# Fitting an antibody to an acidic helical face of a monooxygenase

An acidic protein surface poses an awkward chemical problem. Its carboxylates are comfortable in water, and a binder that covers them must replace the hydrogen bonds they lose while also fitting the nonpolar side chains between them. The site here is a largely helical face of this kind, on an antibiotic biosynthesis monooxygenase from an Acidimicrobiaceae bacterium, and the binder is an antibody Fv.

Target sequence: MQLIYFETVRDSHDNDDLHATAVADMRVLAEETDGFVQWRDRDEGLTYWGVVIFENEEAAVRWSTHPDHARIHNLAEGGLYASIRTIAFDSVRDKSYRDGA

Starting Fv: VH: QVQLVQSGAEVKKPGSSVKVSCKASGGTFNKHLDGWVRQAPGQGLEWVGSVIPAYGITNYARKFQGRVTITADKSSNIAYMELTSLRFEDTAVYYCARAYFELIREISRYRYRGMDVWGQGTTVTVSS VL: QSALTQPPSASGSPGQSVTISCTGTYNGVRFFRFASWYQQHAGKVPKLMIFEVSERPSGVPDRFSGSKSGNTASLTVSGLQAEDEADYYCSSILSLFSPIVFGGGTKLTVL

Predicted starting complex, target first:
């Protein structure tokens, strides 16, 4: 699996709705990409961060290099974000517990 | 009950420009996208571009990039589409249409209602 | 640059059901989460019949229904009536900041 950590930082609350719209657009694009596994995020006011998980690097690259990924970013970016950070991780171990049975 | 009323038909020469207006009446507080869709004689519907007035964000079809400008005046509730360097193939009916959307912030999603309100259309004829 | 592919025509007799397909992807991703269908009678403005795949606006009869499967959205018109003779366009967006895409249209004839 590949996990992508993403973080955005804004200077003010003036564009809260635009930010929420851009995040929702990015989430739609991820969910409609073959190999999507999970999206989890957190709004900490002016810092917004999350993770998106894909089955493999090929799927994650389809999302991150999709023309509409850049379009959403560019249409919303004109002064919206003070910083944007992304980090890609490959899983080396995947374990889960289920209680019972 | 929002209504979209467009400006009247236009006859233009090749190389000139046209600016079509679209006035909304009936009041709306909901977030929306104002889209422009054209239909050449005997042809299908073709998206030209759109604006989200609340954000001032525009989006243009690639074939019109560089020739089209779409604006919205929130105070008057009027959207405009201007198409420059007109060609014979730009002869079409130009519609404005409105699509509402609603943010669902708790789950980072939105609803999208499609274009459920259409203007009456503006015929633009490009001839010598 | 994507196209939504619709059959150029469809037909049925009064009372029958007709299904119009709309097939495509947009830049390699699934494209029909926000599928819409528009009806256009000759000389009239388009009318929204279905949005978000299967939702009907107020005033649209329940004999119009929508669905999707894989890379195909479908409009089904049941209990076909003479007034259903029109052009039908599928449309979709990938997301709000993405282009709006229309299919080429299907001319529905009621025999």

All structures, and all verdicts on whether binding rises, falls or holds, come from computation rather than measurement. Numbering runs sequentially along each chain and follows no antibody scheme. Binder residues are marked heavy or light, and unmarked residues belong to the target. Each mutant adds one substitution to the current lead, which at first is the starting Fv.

## Light F97L

Light F97, in CDR-L3, lies against T21, A22, D25, I72 and L75, and its backbone hydrogen-bonds to D25. Due to light F97L, the predicted interaction is reinforced, and this mutant becomes the current lead.

Leucine keeps the backbone bond and the contacts with A22, D25 and L75. It gives up T21 and I72, and heavy L103 leaves A20. A smaller, flexible side chain may sit more easily between the helices, though the contacts alone do not explain the gain.

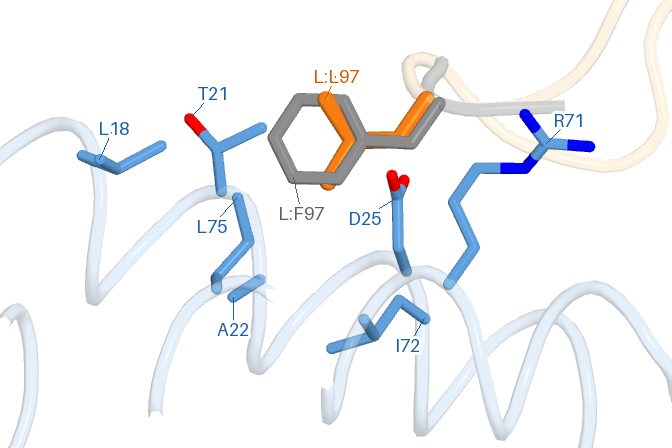
Light F97L beside target T21, A22, D25, I72 and L75, with the old side chain gray, the new one orange and the target's residues blue. Only one of the repeated predictions is pictured each time, with dashes for its possible hydrogen bonds; only those that persist from model to model count as bonds in the text.

## Heavy Y110N

Heavy Y110, in CDR-H3, covers A24, D25 and V28 and hydrogen-bonds to D25. Carrying heavy Y110N, the binder is predicted to form a weaker interaction than the current lead does.

Asparagine still touches A24 and bonds to D25, and it adds a bond to the T21 backbone. However, V28 loses both this residue and light F34, and the salt bridges from light R33 to E31 and E32 disappear. The broad ring probably provides coverage and support that a small amide cannot.

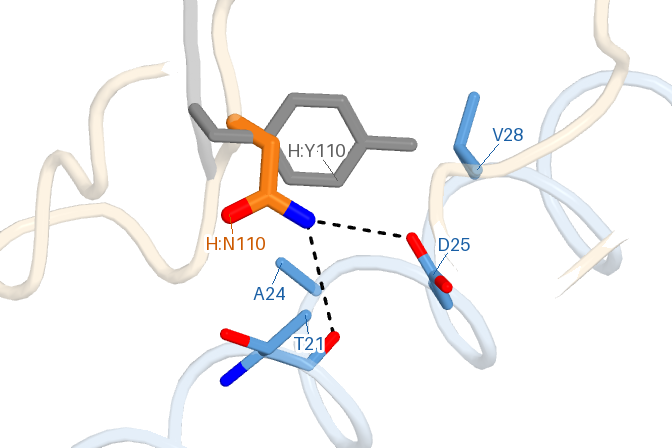
Heavy Y110N with target T21, A24, D25 and V28.

## Light P99A

Light P99 rests against R71 from CDR-L3. Were the binder to take on light P99A, the expected result would be a large loss of binding.

The mutant yields no reliable model of the complex, so its contacts cannot be read. Proline restricts the backbone, and it may hold the preceding loop in a shape that fits the target.

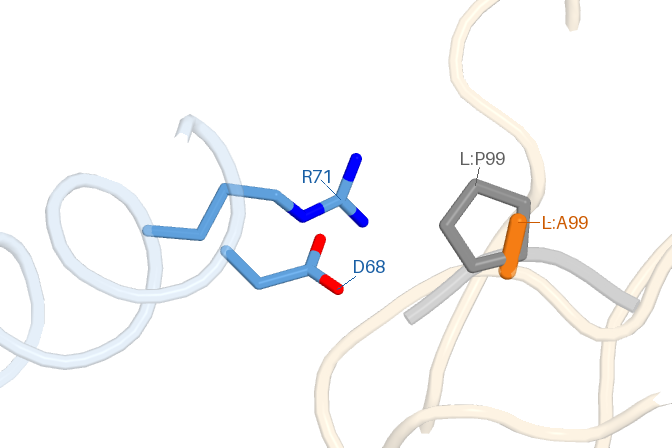
Light P99A near target D68 and R71.

## Light Y26H

Light Y26, in CDR-L1, touches and hydrogen-bonds to both H66 and D68. With light Y26H, the predicted interaction is essentially undisturbed, and the current lead keeps its tyrosine.

Histidine retains contact and a hydrogen bond with H66 but does not engage D68. This suggests that the link from this position to D68 is dispensable.

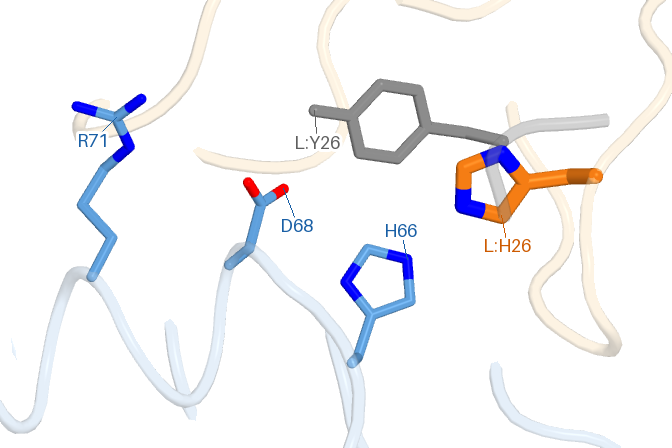
Light Y26H with target H66, D68 and R71.

## Light F34R

Light F34, also in CDR-L1, sits against V28. Carrying light F34R, the binder makes a weaker modelled interaction than the current lead.

Arginine only grazes V28, and light L97 loses its packing against D25, although light L94 picks up E32. A positive charge may look attractive on an acidic target, but the immediate partner here is a valine, which a nonpolar ring probably suits better.

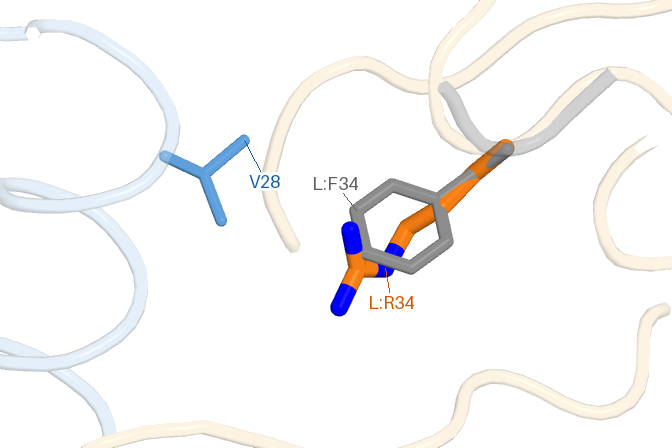
Light F34R next to target V28.

## Heavy S108D

Heavy S108, in CDR-H3, hydrogen-bonds to D41 on a target strand. Were the binder to adopt heavy S108D, predicted binding would fall sharply.

The aspartate touches V23, but it puts its carboxylate close to that of D41. Replacing a hydrogen-bond donor with a like charge is the likely cause of the loss.

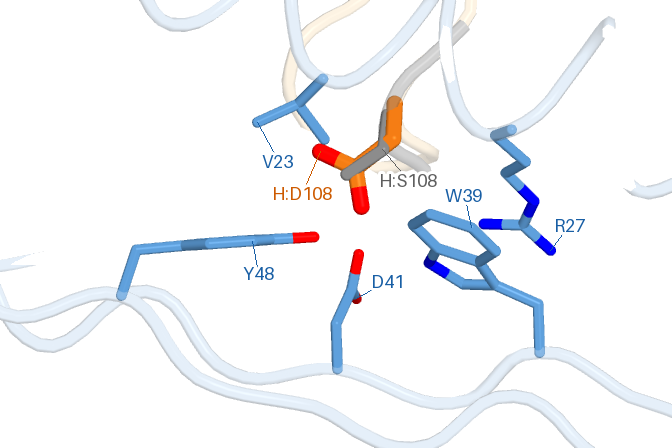
Heavy S108D among target V23, R27, W39, D41 and Y48.

## Heavy R105L

Heavy R105, in the same loop, forms a salt bridge with D17, bonds to the D16 backbone and leans on D17 and A20. Due to heavy R105L, the computed interaction is undermined.

Leucine merely brushes D17 and A20, and a new contact between light R33 and E31 does not compensate. This acidic end of the helix appears to need arginine's reach, charge and donor groups.

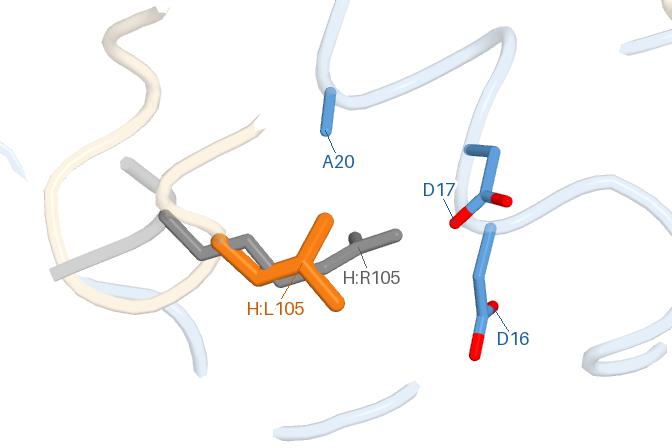
Heavy R105L with target D16, D17 and A20.

## Heavy Y55N

Heavy Y55, in CDR-H2, lies across D17, L18 and T21, hydrogen-bonding to T21 and the D17 backbone. Carrying heavy Y55N, the binder is expected to hold the target far more weakly than the current lead does.

Asparagine scarcely reaches D17 and T21. Light L97 gains I72, but heavy K31 stops resting on D17, and heavy L103 leaves D17 and T21. The tyrosine seems to seat a whole group of heavy-chain residues against this helix.

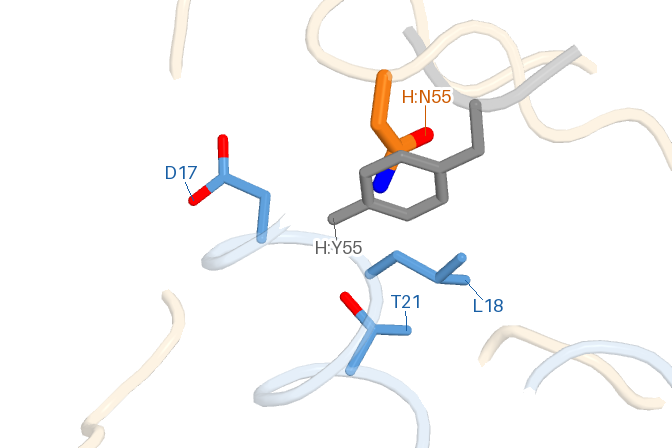
Heavy Y55N with target D17, L18 and T21.

## Light S95L

Light S95, in CDR-L3, touches only D25. Giving the binder light S95L brings a predicted improvement in binding, and this mutant, which retains light F97L, becomes the current lead.

Leucine keeps D25 and extends to V28, L29 and D68. It probably fills space that serine leaves open beside the nonpolar V28 and L29. That seems to outweigh the loss of the light Y26 backbone bond to H66 and of the light L94 contact with L29.

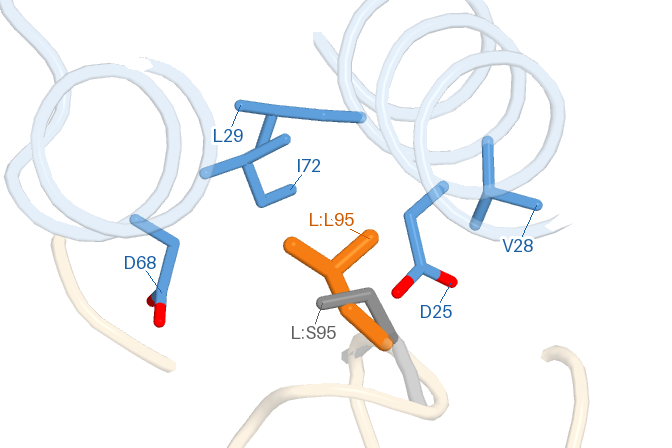
Light S95L among target D25, V28, L29, D68 and I72.

## Light L95Y

Light L95 now spans D25, V28, L29 and D68. Due to light L95Y, the predicted interaction is severely undermined.

No dependable binding arrangement emerges for this mutant. Without contacts to inspect, I can only suggest that the long, rigid tyrosine is too large for the space, or leaves its hydroxyl without a partner.

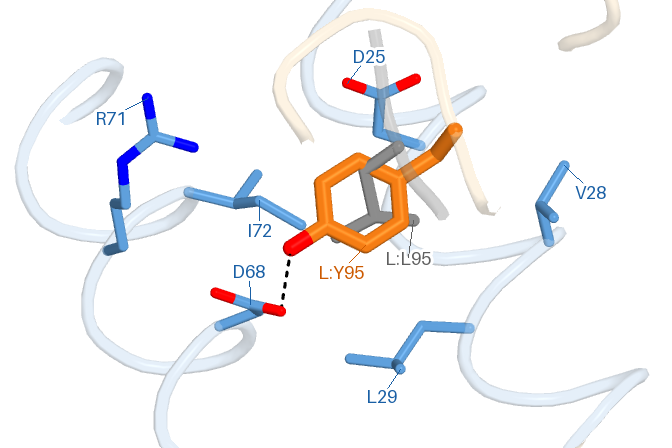
Light L95Y with target D25, V28, L29, D68, R71 and I72.

## Light L95F

Phenylalanine replaces the same leucine, between D25, V28, L29 and D68. Carrying light L95F, the binder forms a weaker computed interaction than the current lead.

The ring touches D25, D68 and I72 but misses V28 and L29. Heavy Y110 also leaves V28, light Y26 lifts off H66, and light R30 loses its bond to the E31 backbone. Since both aromatics fare worse than leucine, and tyrosine more so, shape probably matters here as well as hydrophobicity.

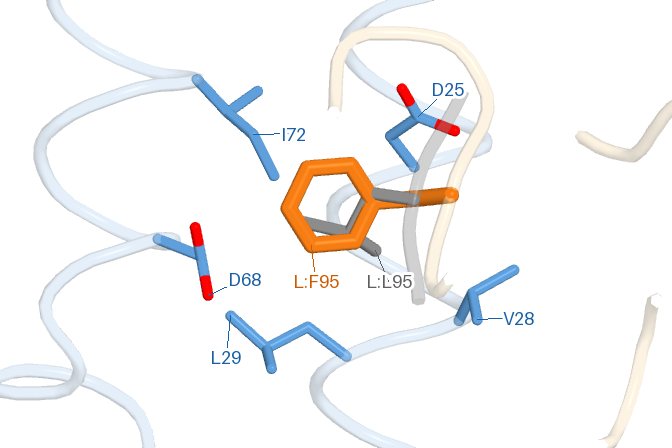
Light L95F with target D25, V28, L29, D68 and I72.

## Heavy Y110H

Heavy Y110 still lies over A24, D25 and V28, with its hydrogen bond to D25. Were the binder to take on heavy Y110H, the modelled result would be a loss of binding.

Histidine keeps A24 and the bond to D25, while heavy R109 gains contact with R27. Like asparagine, however, it no longer lies against D25 or V28. Both mutants suggest that the hydrogen bond is insufficient without the larger ring.

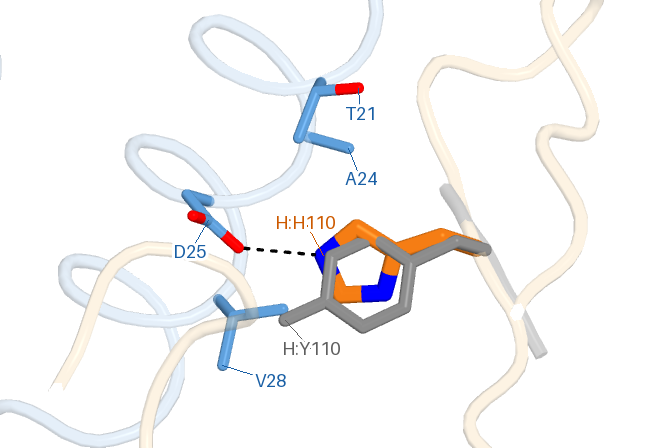
Heavy Y110H with target T21, A24, D25 and V28.

## Light L96I

Light L96, in CDR-L3, touches T21 and bonds to D25 through its backbone. Light L96I leaves the predicted interaction about as it was, and the current lead is unchanged.

Isoleucine preserves both contacts, and heavy L103 regains A20. The position appears to accept either branching pattern in a nonpolar side chain of this size.

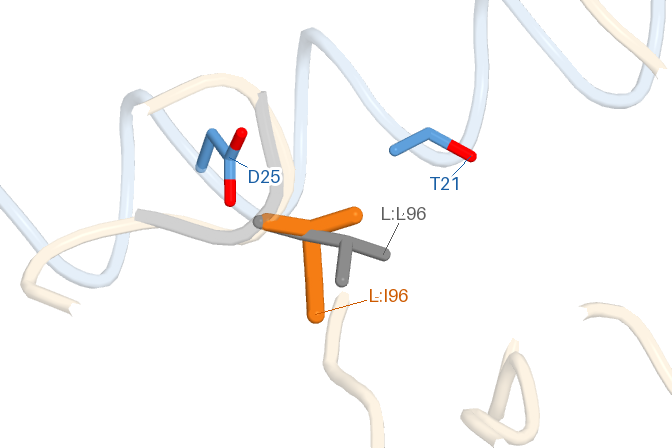
Light L96I beside target T21 and D25.

## Light L96N

Here asparagine replaces light L96, with its T21 contact and backbone bond to D25. Carrying light L96N, the binder is predicted to interact far more weakly than the current lead.

Asparagine keeps both and even adds a side-chain hydrogen bond to D25. Elsewhere, heavy L103 gains A20 and light L94 gains E32, but heavy L103 leaves D17 and T21, and heavy K31 no longer rests on D17. Given that isoleucine is tolerated, a nonpolar side chain here probably helps position the heavy chain, and an amide may be costly to bury.

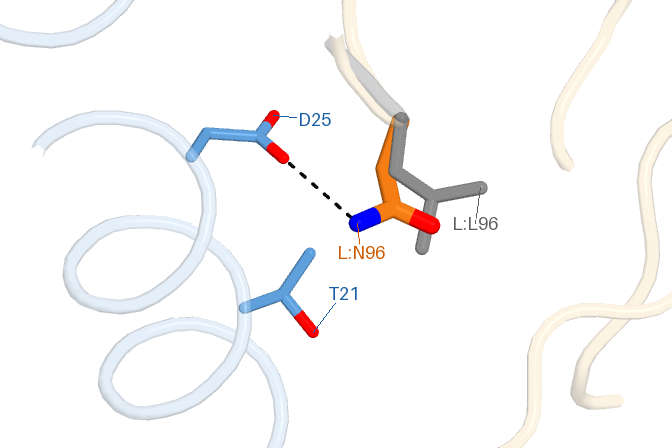
Light L96N beside target T21 and D25.

## Light F31P

Light F31, in CDR-L1, has no persistent contact with the target. Due to light F31P, the predicted interaction is reinforced, and this mutant becomes the current lead.

Proline makes no lasting contact either. Light Y26 gains a hydrogen bond to D34 and comes away from H66, light V29 leaves L29, and heavy Y110 leaves V28. These shifts do not clearly explain the gain, though proline may steady CDR-L1 in a favorable shape.

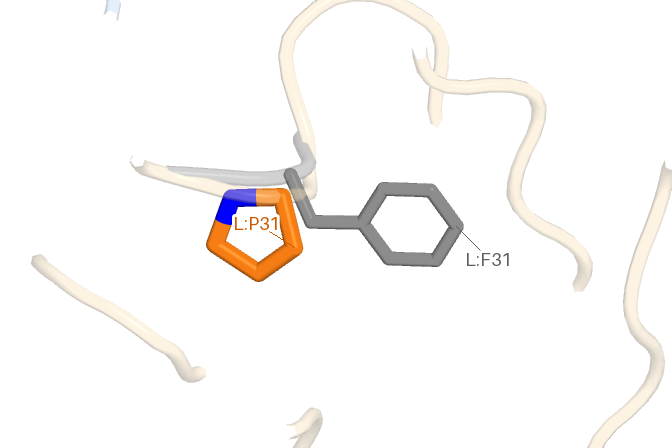
Light F31P, with no target residue close enough to be drawn.

## The design with light F31P, S95L and F97L

The best design overall carries these three light-chain substitutions and the original heavy chain. Its interface is modelled with confidence, and it is predicted to bind far better than the starting Fv.

Final Fv: VH: QVQLVQSGAEVKKPGSSVKVSCKASGGTFNKHLDGWVRQAPGQGLEWVGSVIPAYGITNYARKFQGRVTITADKSSNIAYMELTSLRFEDTAVYYCARAYFELIREISRYRYRGMDVWGQGTTVTVSS VL: QSALTQPPSASGSPGQSVTISCTGTYNGVRPFRFASWYQQHAGKVPKLMIFEVSERPSGVPDRFSGSKSGNTASLTVSGLQAEDEADYYCSSILLLLSPIVFGGGTKLTVL

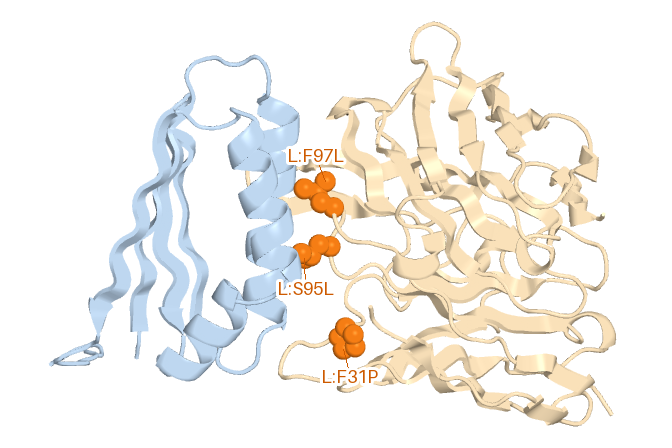
The whole final complex, with the target pale blue, the binder pale orange and the side chains that differ from the start shown as orange spheres.

## What this target asks of a binder

The predictions favor nonpolar and aromatic coverage along the helix from D17 to L29, with donors and positive charges placed where they meet carboxylates directly. On the heavy chain, that means tyrosines at 55 and 110, arginine at 105 facing D17, and a small neutral donor at 108 facing D41. Light R30 and light R33 pair with the acidic patch of E31, E32 and D34, although neither is tested by substitution.

On the light chain, the models favor leucine at 95 and 97, leucine or isoleucine at 96, and phenylalanine at 34 against V28, with the backbone of light 96 and 97 bonding to D25. Prolines at light 31 and 99 are preferred, probably for loop shape, and light 26 accepts tyrosine or histidine.

The predictions argue against a negative charge beside D41, aromatic rings at light 95, and smaller polar replacements for the heavy-chain tyrosines. They also discourage trading a well-placed nonpolar side chain for a polar or charged one, even when the exchange adds a hydrogen bond.